The target was the bacterial ATP-dependent Clp protease adapter protein ClpS.

Target sequence: MSEWQQDPQHDFESHVEEDLQEPPMYKVLLHNDDYTTMDFVVEILQRVFNKSHSEAVRIMLNVHHNGIGVCGIYPAEVAETKVAMVHHLARQNGYPLRCSMEEA

Starting nanobody (VHH), numbered sequentially along the chain: QVQLVESGGGLVRPGGSLRLSCAASGSTSSIVAMGWYRQAPGKQRELVARIYDIGSTVYADSVKGRFTISRDNAKNAVYLQMNSLKPEDTAVYYCNAVAKYGYPVDYWGQGTQVTVSS

Predicted starting complex, target first:
Amino acid sequence: MSEWQQDPQHDFESHVEEDLQEPPMYKVLLHNDDYTTMDFVVEILQRVFNKSHSEAVRIMLNVHHNGIGVCGIYPAEVAETKVAMVHHLARQNGYPLRCSMEEA
Amino acid sequence: QVQLVESGGGLVRPGGSLRLSCAASGSTSSIVAMGWYRQAPGKQRELVARIYDIGSTVYADSVKGRFTISRDNAKNAVYLQMNSLKPEDTAVYYCNAVAKYGYPVDYWGQGTQVTVSS
Repeated sequence: MSEWQQDPQHDFESHVEEDLQEPPMYKVLLHNDDYTTMDFVVEILQRVFNKSHSEAVRIMLNVHHNGIGVCGIYPAEVAETKVAMVHHLARQNGYPLRCSMEEA
Repeated sequence: QVQLVESGGGLVRPGGSLRLSCAASGSTSSIVAMGWYRQAPGKQRELVARIYDIGSTVYADSVKGRFTISRDNAKNAVYLQMNSLKPEDTAVYYCNAVAKYGYPVDYWGQGTQVTVSS
């Protein structure tokens, strides 16, 4: 009645997983509004996201035309810092510019 | 197009007051915000105050409680009442307007000097 055989109910191979997770990456996004000027958005993209002028203009036009523009892709901690820097600079200039992050 | 003309700058003792004025002309119906920036020698230009078309206001922390921005829509003008002035307030003050022609664009005045010194 009792027989010791391999018991698939307790497959420990499925429980011994190496940590193979890479850190998730996040898009950092700028959102269009009716008050934040084109020049300020370009300035943000250059100062915070290290974009060339031509890249900054292209992203700014995406924000204006599409409502949203991707500023870059970063690990979570870096993306959070970029979001905070944008909001700080925008509020120092009285602009309602919104910056967000979402998993890429 | 929007043109901005500032006035009201000058020399004042610490603790004194000044009122800056900025008159807007041209396509003023497109203006969605007006405000004041300042630039001291060797420093970057910084926002002082902004007033939006909906009436809300924003102030730099360094001027809260001392400066008041207001607007006269009939005259297309914005004012900055500057009380309890300090030497640190010494700067060129620039009127700014944000006008939206599809997208928001800045317009700037030529600036007016404010000097706070004994």

All structures and binding effects described here were computed, and none was measured.

## Step 1: V105G

V105G removed the side chain of a CDR3 valine that only grazed target T37. The mutation was predicted to be strongly deleterious. The variant could not be placed reliably on the target. So slight a contact did not explain the loss, but glycine may have made the loop too flexible to hold its binding shape.

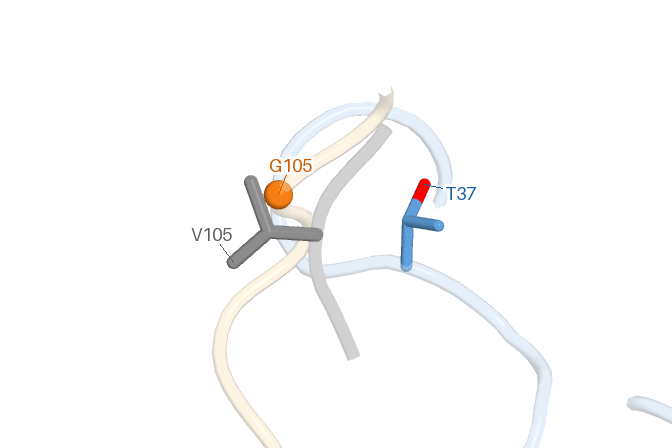
V105G laid onto the earlier pose, with the old side chain in gray, the new residue in orange and target T37 in blue. Dashes in these pictures mark polar contacts in a single prediction; the text counts only contacts that most of the models share.

## Step 2: D53S/V98I/K100R

D53S/V98I/K100R altered CDR2 D53, which hydrogen-bonded to target Y35, and CDR3 V98 and K100, which respectively rested on target T37 and formed a salt bridge with target D34. The variant ranked lower than the incumbent, still the starting design. I98 and R100 preserved their predecessors' contacts, while S53 made no lasting contact. Losing the bond to Y35 was a plausible cause, although the mutations were not separated.

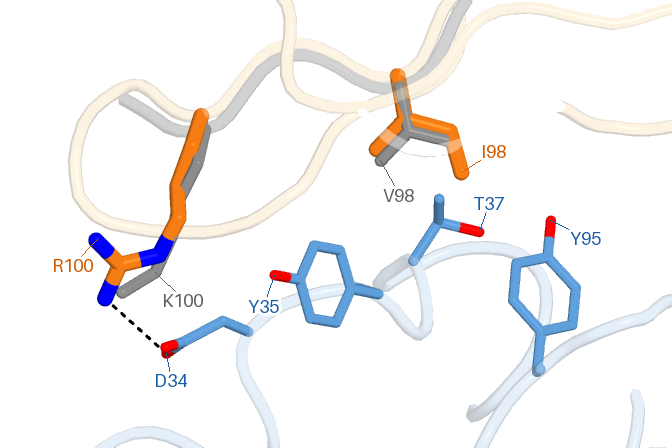
V98I and K100R with target D34, Y35, T37 and Y95.

## Step 3: Y103N

Y103N put a small amide in place of the CDR3 tyrosine that lay against target M38 and H64. Predicted affinity decreased sharply, and no dependable binding geometry emerged. Methionine and histidine both pair well with aromatic rings, and asparagine probably offered them too little surface.

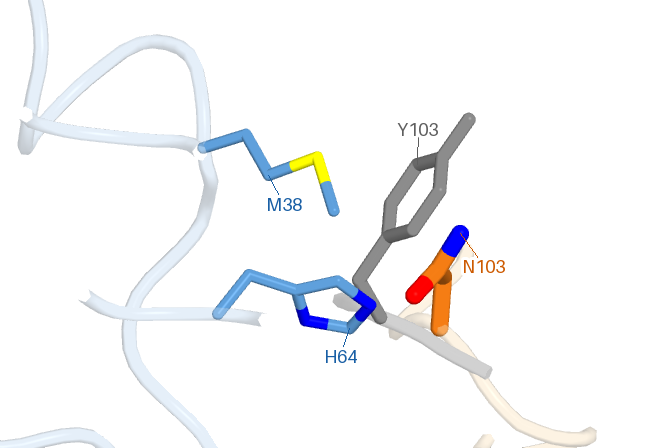
Y103N beside target M38 and H64.

## Step 4: D106R

D106R reversed the charge of a CDR3 aspartate that touched target T37, hydrogen-bonded to T37 and Y95, and sat near the target's similarly charged D39. Predicted binding was greatly reduced. The bound arrangement became uncertain. Although a positive charge might have complemented D39, the long arginine may have fitted poorly, and it could not replace aspartate as a hydrogen-bond acceptor.

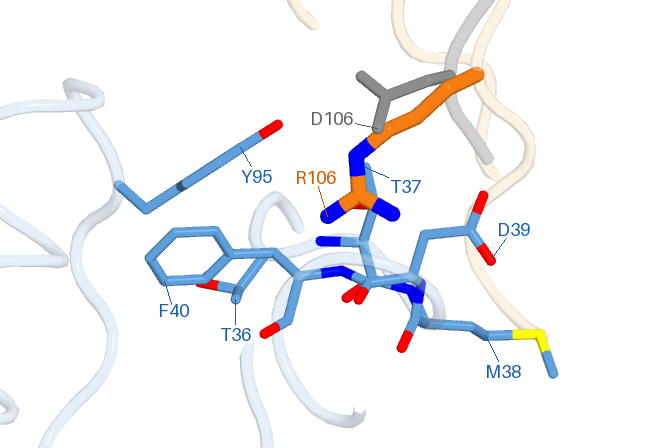
D106R overlaid on the earlier pose, with target residues including T37, D39 and Y95.

## Step 5: Y52T

Y52T shortened a CDR2 residue that leaned on target Y35 and hydrogen-bonded to the backbone of target G94. This design ranked lower than the incumbent. T52 still touched Y35, but the bond to G94 was gone. The small, polar threonine probably supplied too little nonpolar surface to make up for losing the tyrosine.

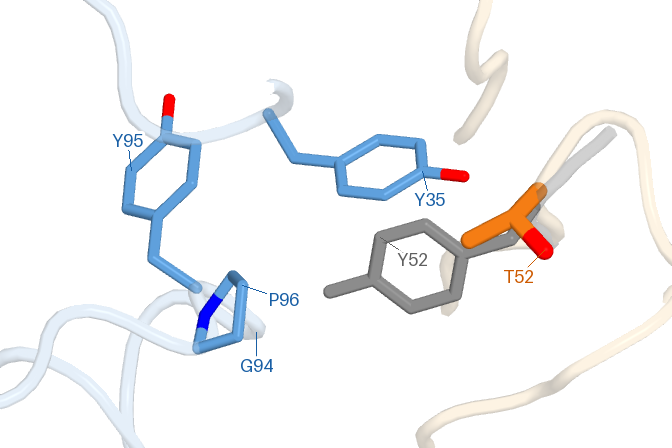
Y52T with target Y35, G94, Y95 and P96.

## Step 6: D106L

D106L placed a nonpolar side chain where the CDR3 aspartate had hydrogen-bonded to target T37 and Y95. The change was predicted to be deleterious.

L106 stayed against T37 without those bonds, and binder P104 lost its backbone bond to target M38. Binder V98 shifted from target T37 to Y35, while binder R50 traded contact with target Y95 for a bond to the G94 backbone. Taken with D106R, this suggested that the short, polar aspartate helped seat CDR3.

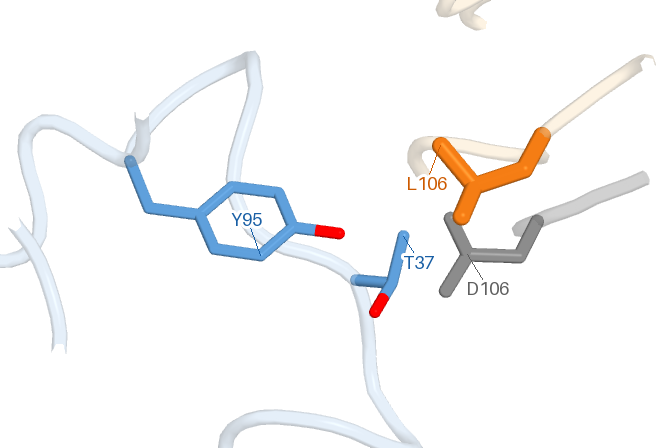
D106L next to target T37 and Y95.

## Step 7: Y103F

Y103F removed only the hydroxyl from the CDR3 ring resting on target M38 and H64. Predicted affinity decreased. The complex was not modelled with confidence, although the penalty was smaller than with asparagine. Both ring and hydroxyl therefore seemed to contribute, but the tyrosine's contacts showed no hydrogen bond that would explain the hydroxyl's role.

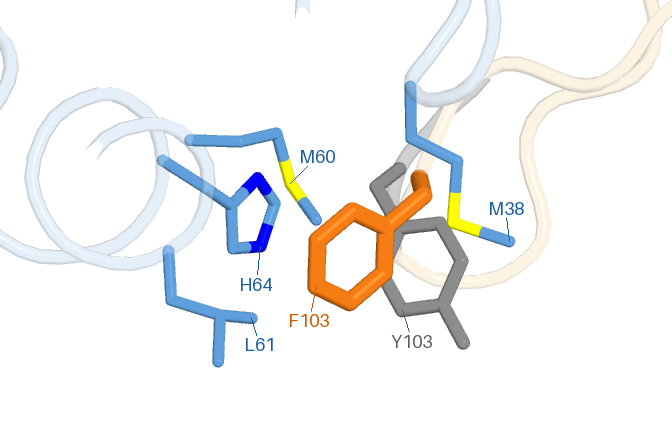
Y103F among target M38, M60, L61 and H64.

## Step 8: V58I

V58I added one carbon to the CDR2 valine that sat against target G94. The variant ranked far lower, and its position on the target was left unresolved. Because glycine has no side chain, the valine lay directly against the target's main chain, where there may have been no room for extra bulk.

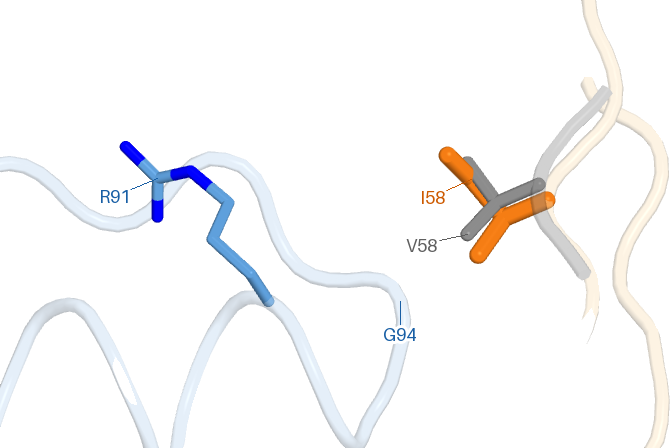
V58I near target R91 and G94.

## Step 9: K100N

K100N replaced the CDR3 lysine that lay along target D34 and formed a salt bridge with it. A large decrease in predicted affinity followed, so the starting design remained the incumbent. No trustworthy model of the complex was obtained. Asparagine is shorter and uncharged, making the loss of charge pairing a likely cause; arginine had preserved that pairing in step 2.

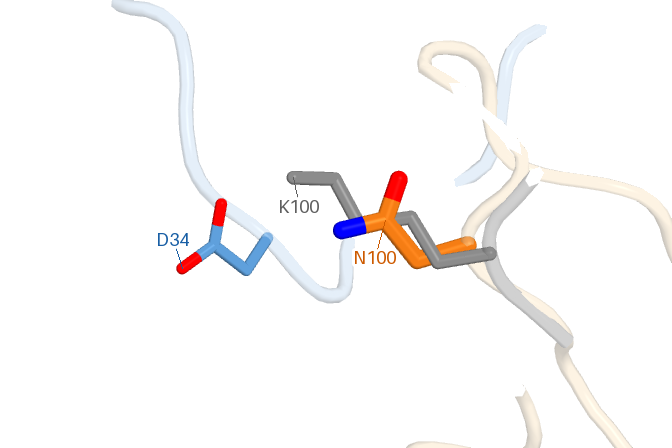
K100N superimposed on the earlier pose, beside target D34.

## Step 10: Y52L/V98I/P104N

Y52L/V98I/P104N changed CDR2 and CDR3 together. Binder Y52 had contacted target Y35 and the G94 backbone, and binder V98 had touched target T37. Binder P104 had lain across target D34 through T37, with a main-chain hydrogen bond to M38. Predicted binding was improved, and this variant became the incumbent.

L52 retained only the Y35 contact, while I98 reached target Y35, T37 and Y95. N104 hydrogen-bonded to the target backbone at D33, D34 and T36, kept the M38 bond and still covered Y35 through T37. Framework Y37 gained a bond to target N93. In exchange, binder R50 lost its packing with target Y95, K100 its packing with D34, and D106 its bond to T37.

Fuller nonpolar contact around the target's tyrosines or the new backbone bonds could have been responsible, but this step alone could not assign credit.

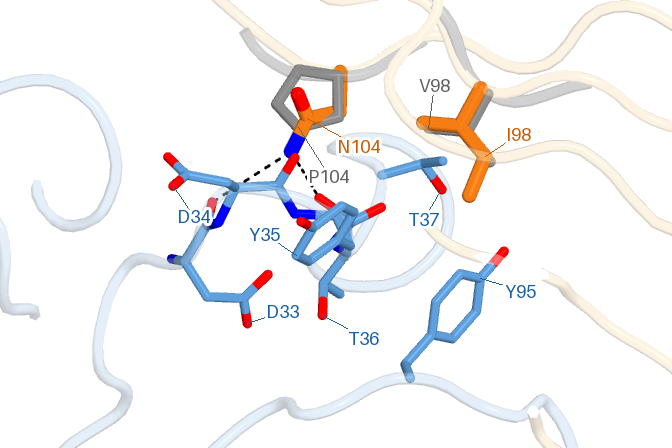
P104N and V98I with target D33 through T37 and Y95.

## Step 11: I54F

I54F introduced an aromatic ring at a CDR2 position that only brushed target Y35. Against the new incumbent, it was predicted to be deleterious. F54 remained marginal to Y35, and framework Y37 lost a hydrogen bond to target N93. The ring apparently added hydrophobic bulk without finding a surface to cover.

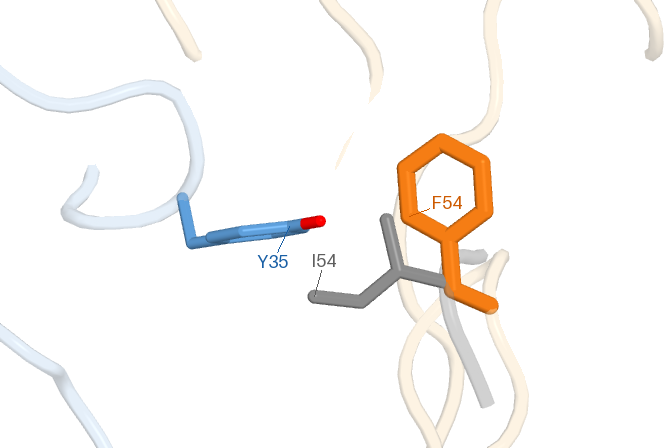
I54F beside target Y35.

## Step 12: I54T

I54T made the same CDR2 residue, at the fringe of target Y35, smaller and more polar. Predicted affinity increased, and T54 was carried forward. Threonine also made only glancing contact, so the contacts did not explain the gain. One reading consistent with I54F was that this edge position suited a small side chain compatible with water.

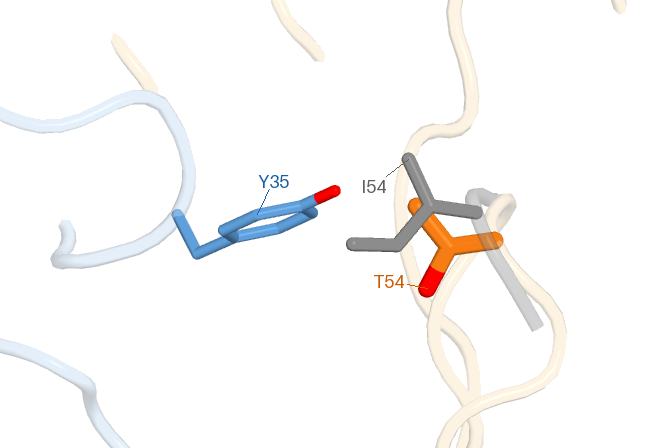
I54T beside target Y35.

## Step 13: Y103H

Y103H exchanged the ring of the CDR3 tyrosine, which by then contacted target L61 as well as M38 and H64. The variant ranked far below the incumbent and had no reliable placement. The smaller, more polar histidine was probably a poor match for this largely nonpolar helical patch. Like asparagine and phenylalanine, it also lacked tyrosine's full reach.

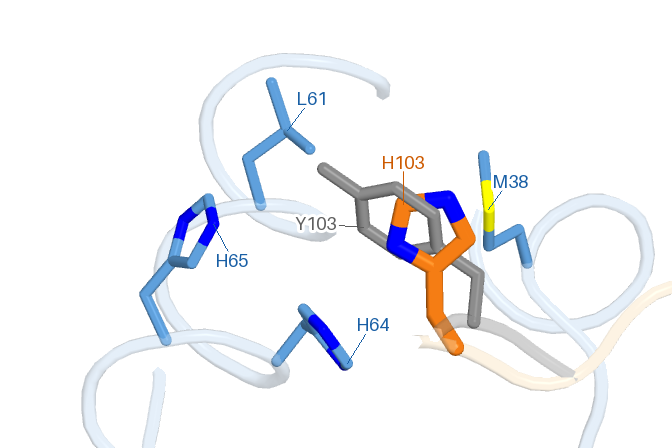
Y103H with target M38, L61, H64 and H65.

## Step 14: R50T/L52I/D53R

R50T/L52I/D53R reworked CDR2. In the incumbent, R50 lightly touched target N93, G94 and Y95, while L52 and D53 lay against target Y35, with D53 also hydrogen-bonding to it. The combination was predicted to be highly deleterious. The model was too uncertain to define new contacts. As in step 2, replacing D53 accompanied a decline, but either of the other mutations could have contributed.

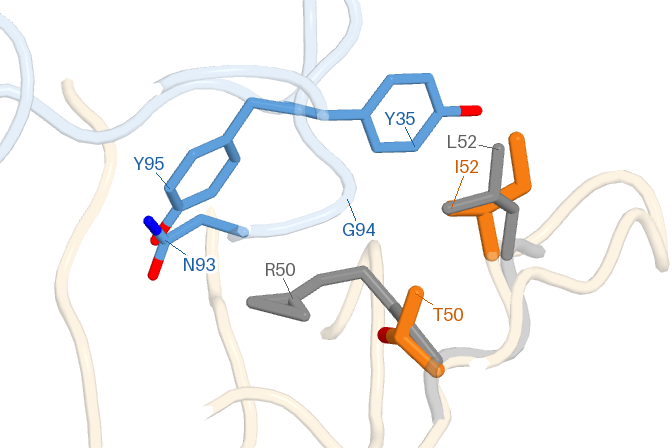
R50T and L52I laid onto the earlier pose, with target Y35, N93, G94 and Y95.

## Step 15: N104P

N104P restored the original CDR3 proline in place of the asparagine bonded to the target backbone at D33, D34 and T36. Predicted binding was essentially unchanged, and the incumbent kept N104.

Proline again covered target D34 through T37 and held the main-chain bond to M38. Binder K100 regained its packing against D34, while binder G102 lost a backbone bond to target H64. Proline's fit and rigidity seemed to be worth about as much as asparagine's hydrogen bonds. This hinted that the gain in step 10 owed more to Y52L, V98I or both.

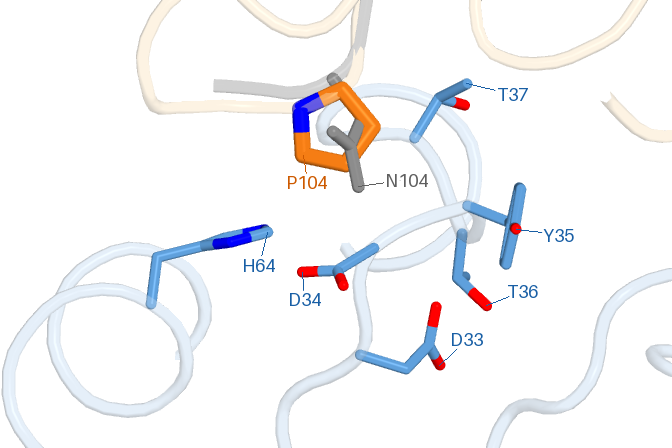
N104P with target D33 through T37 and H64.

## Step 16: Y101I

Y101I replaced a CDR3 tyrosine that had no persistent contact with the target. The mutation was predicted to be beneficial and joined the incumbent. I101 likewise made no lasting contact, and the backbone bond from binder G102 to target H64 disappeared. The contacts offered no explanation, although a beta-branched residue may have favored a useful loop shape.

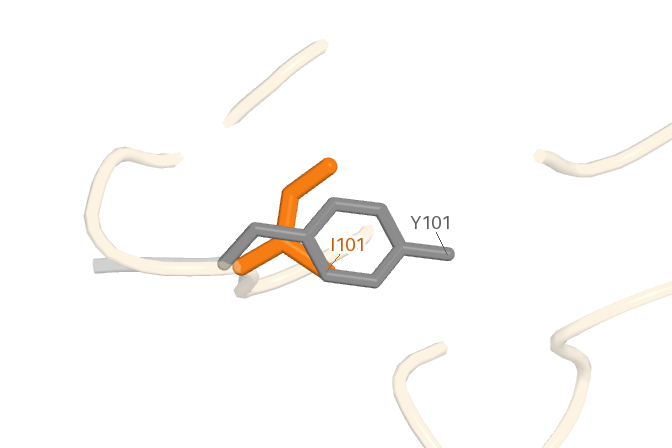
Y101I, with no target residue close enough to be drawn.

## Step 17: I98H

I98H put a polar ring where the CDR3 isoleucine nestled among target Y35, T37 and Y95. Predicted binding was severely reduced.

H98 hydrogen-bonded to the target D34 backbone and still touched Y35 and T37, but no longer Y95. Binder R50 moved from the target N93 backbone to those of Y35 and G94, and came against Y95. Binder Y103 lost target L61, and N104 lost its bond to D34. Histidine probably suited this nonpolar site poorly and unsettled its neighbors, at a cost the new hydrogen bonds did not repay.

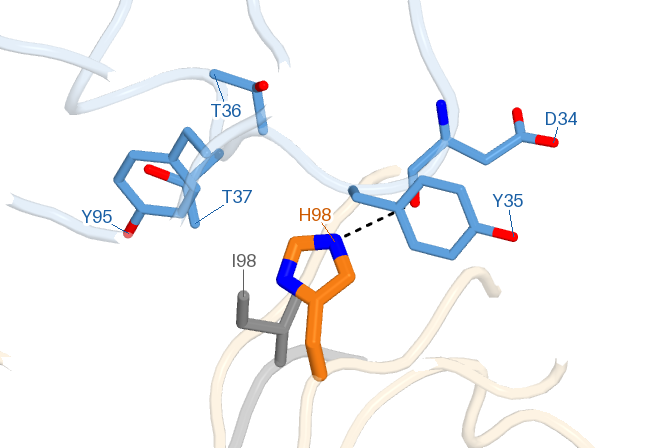
I98H with target D34 through T37 and Y95.

## Final design

The best design was the incumbent from step 16, carrying Y52L/I54T/V98I/Y101I/P104N. It ranked far higher than the starting nanobody, and its interface was predicted with confidence.

Final sequence: QVQLVESGGGLVRPGGSLRLSCAASGSTSSIVAMGWYRQAPGKQRELVARILDTGSTVYADSVKGRFTISRDNAKNAVYLQMNSLKPEDTAVYYCNAIAKIGYNVDYWGQGTQVTVSS

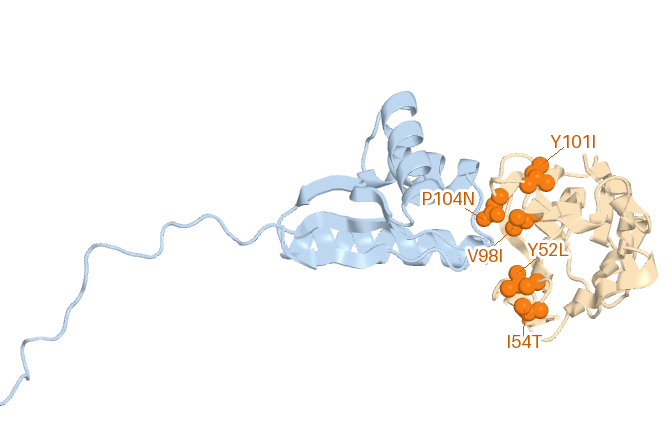
The whole final complex, with the target in pale blue, the binder in pale orange and side chains that differ from the start as orange spheres.

## What the predictions favored

The modelled interface centered on the target stretch from D33 to M38, especially Y35. The predictions favored surrounding that tyrosine with aliphatic binder residues, V32, L52 and I98, and a hydrogen-bond partner, D53, although L52 and I98 were adopted only in combination. Along the same stretch, they favored a positive charge at binder position 100 facing target D34 and a short aspartate at 106 beside target T37. Position 104 accepted asparagine or proline, both keeping the main-chain bond to target M38.

On the helical patch of target M38, L61 and H64, tyrosine at binder position 103 outranked every replacement tried. Target Q92 through G94 was met by framework Y37 and L47 and by CDR2 R50 and V58. Of these, only V58 was tested alone, and valine was strongly preferred to isoleucine. Outside the main contacts, threonine at 54 and isoleucine at 101 improved predicted binding for reasons that remained unclear.

The predictions argued against extra bulk at binder positions 54 and 58, threonine at 52, histidine at 98, a short neutral residue at 100, glycine at 105, and arginine or leucine at 106. Extra hydrogen bonds did not by themselves raise predicted affinity, and side-chain fit appeared to matter at least as much.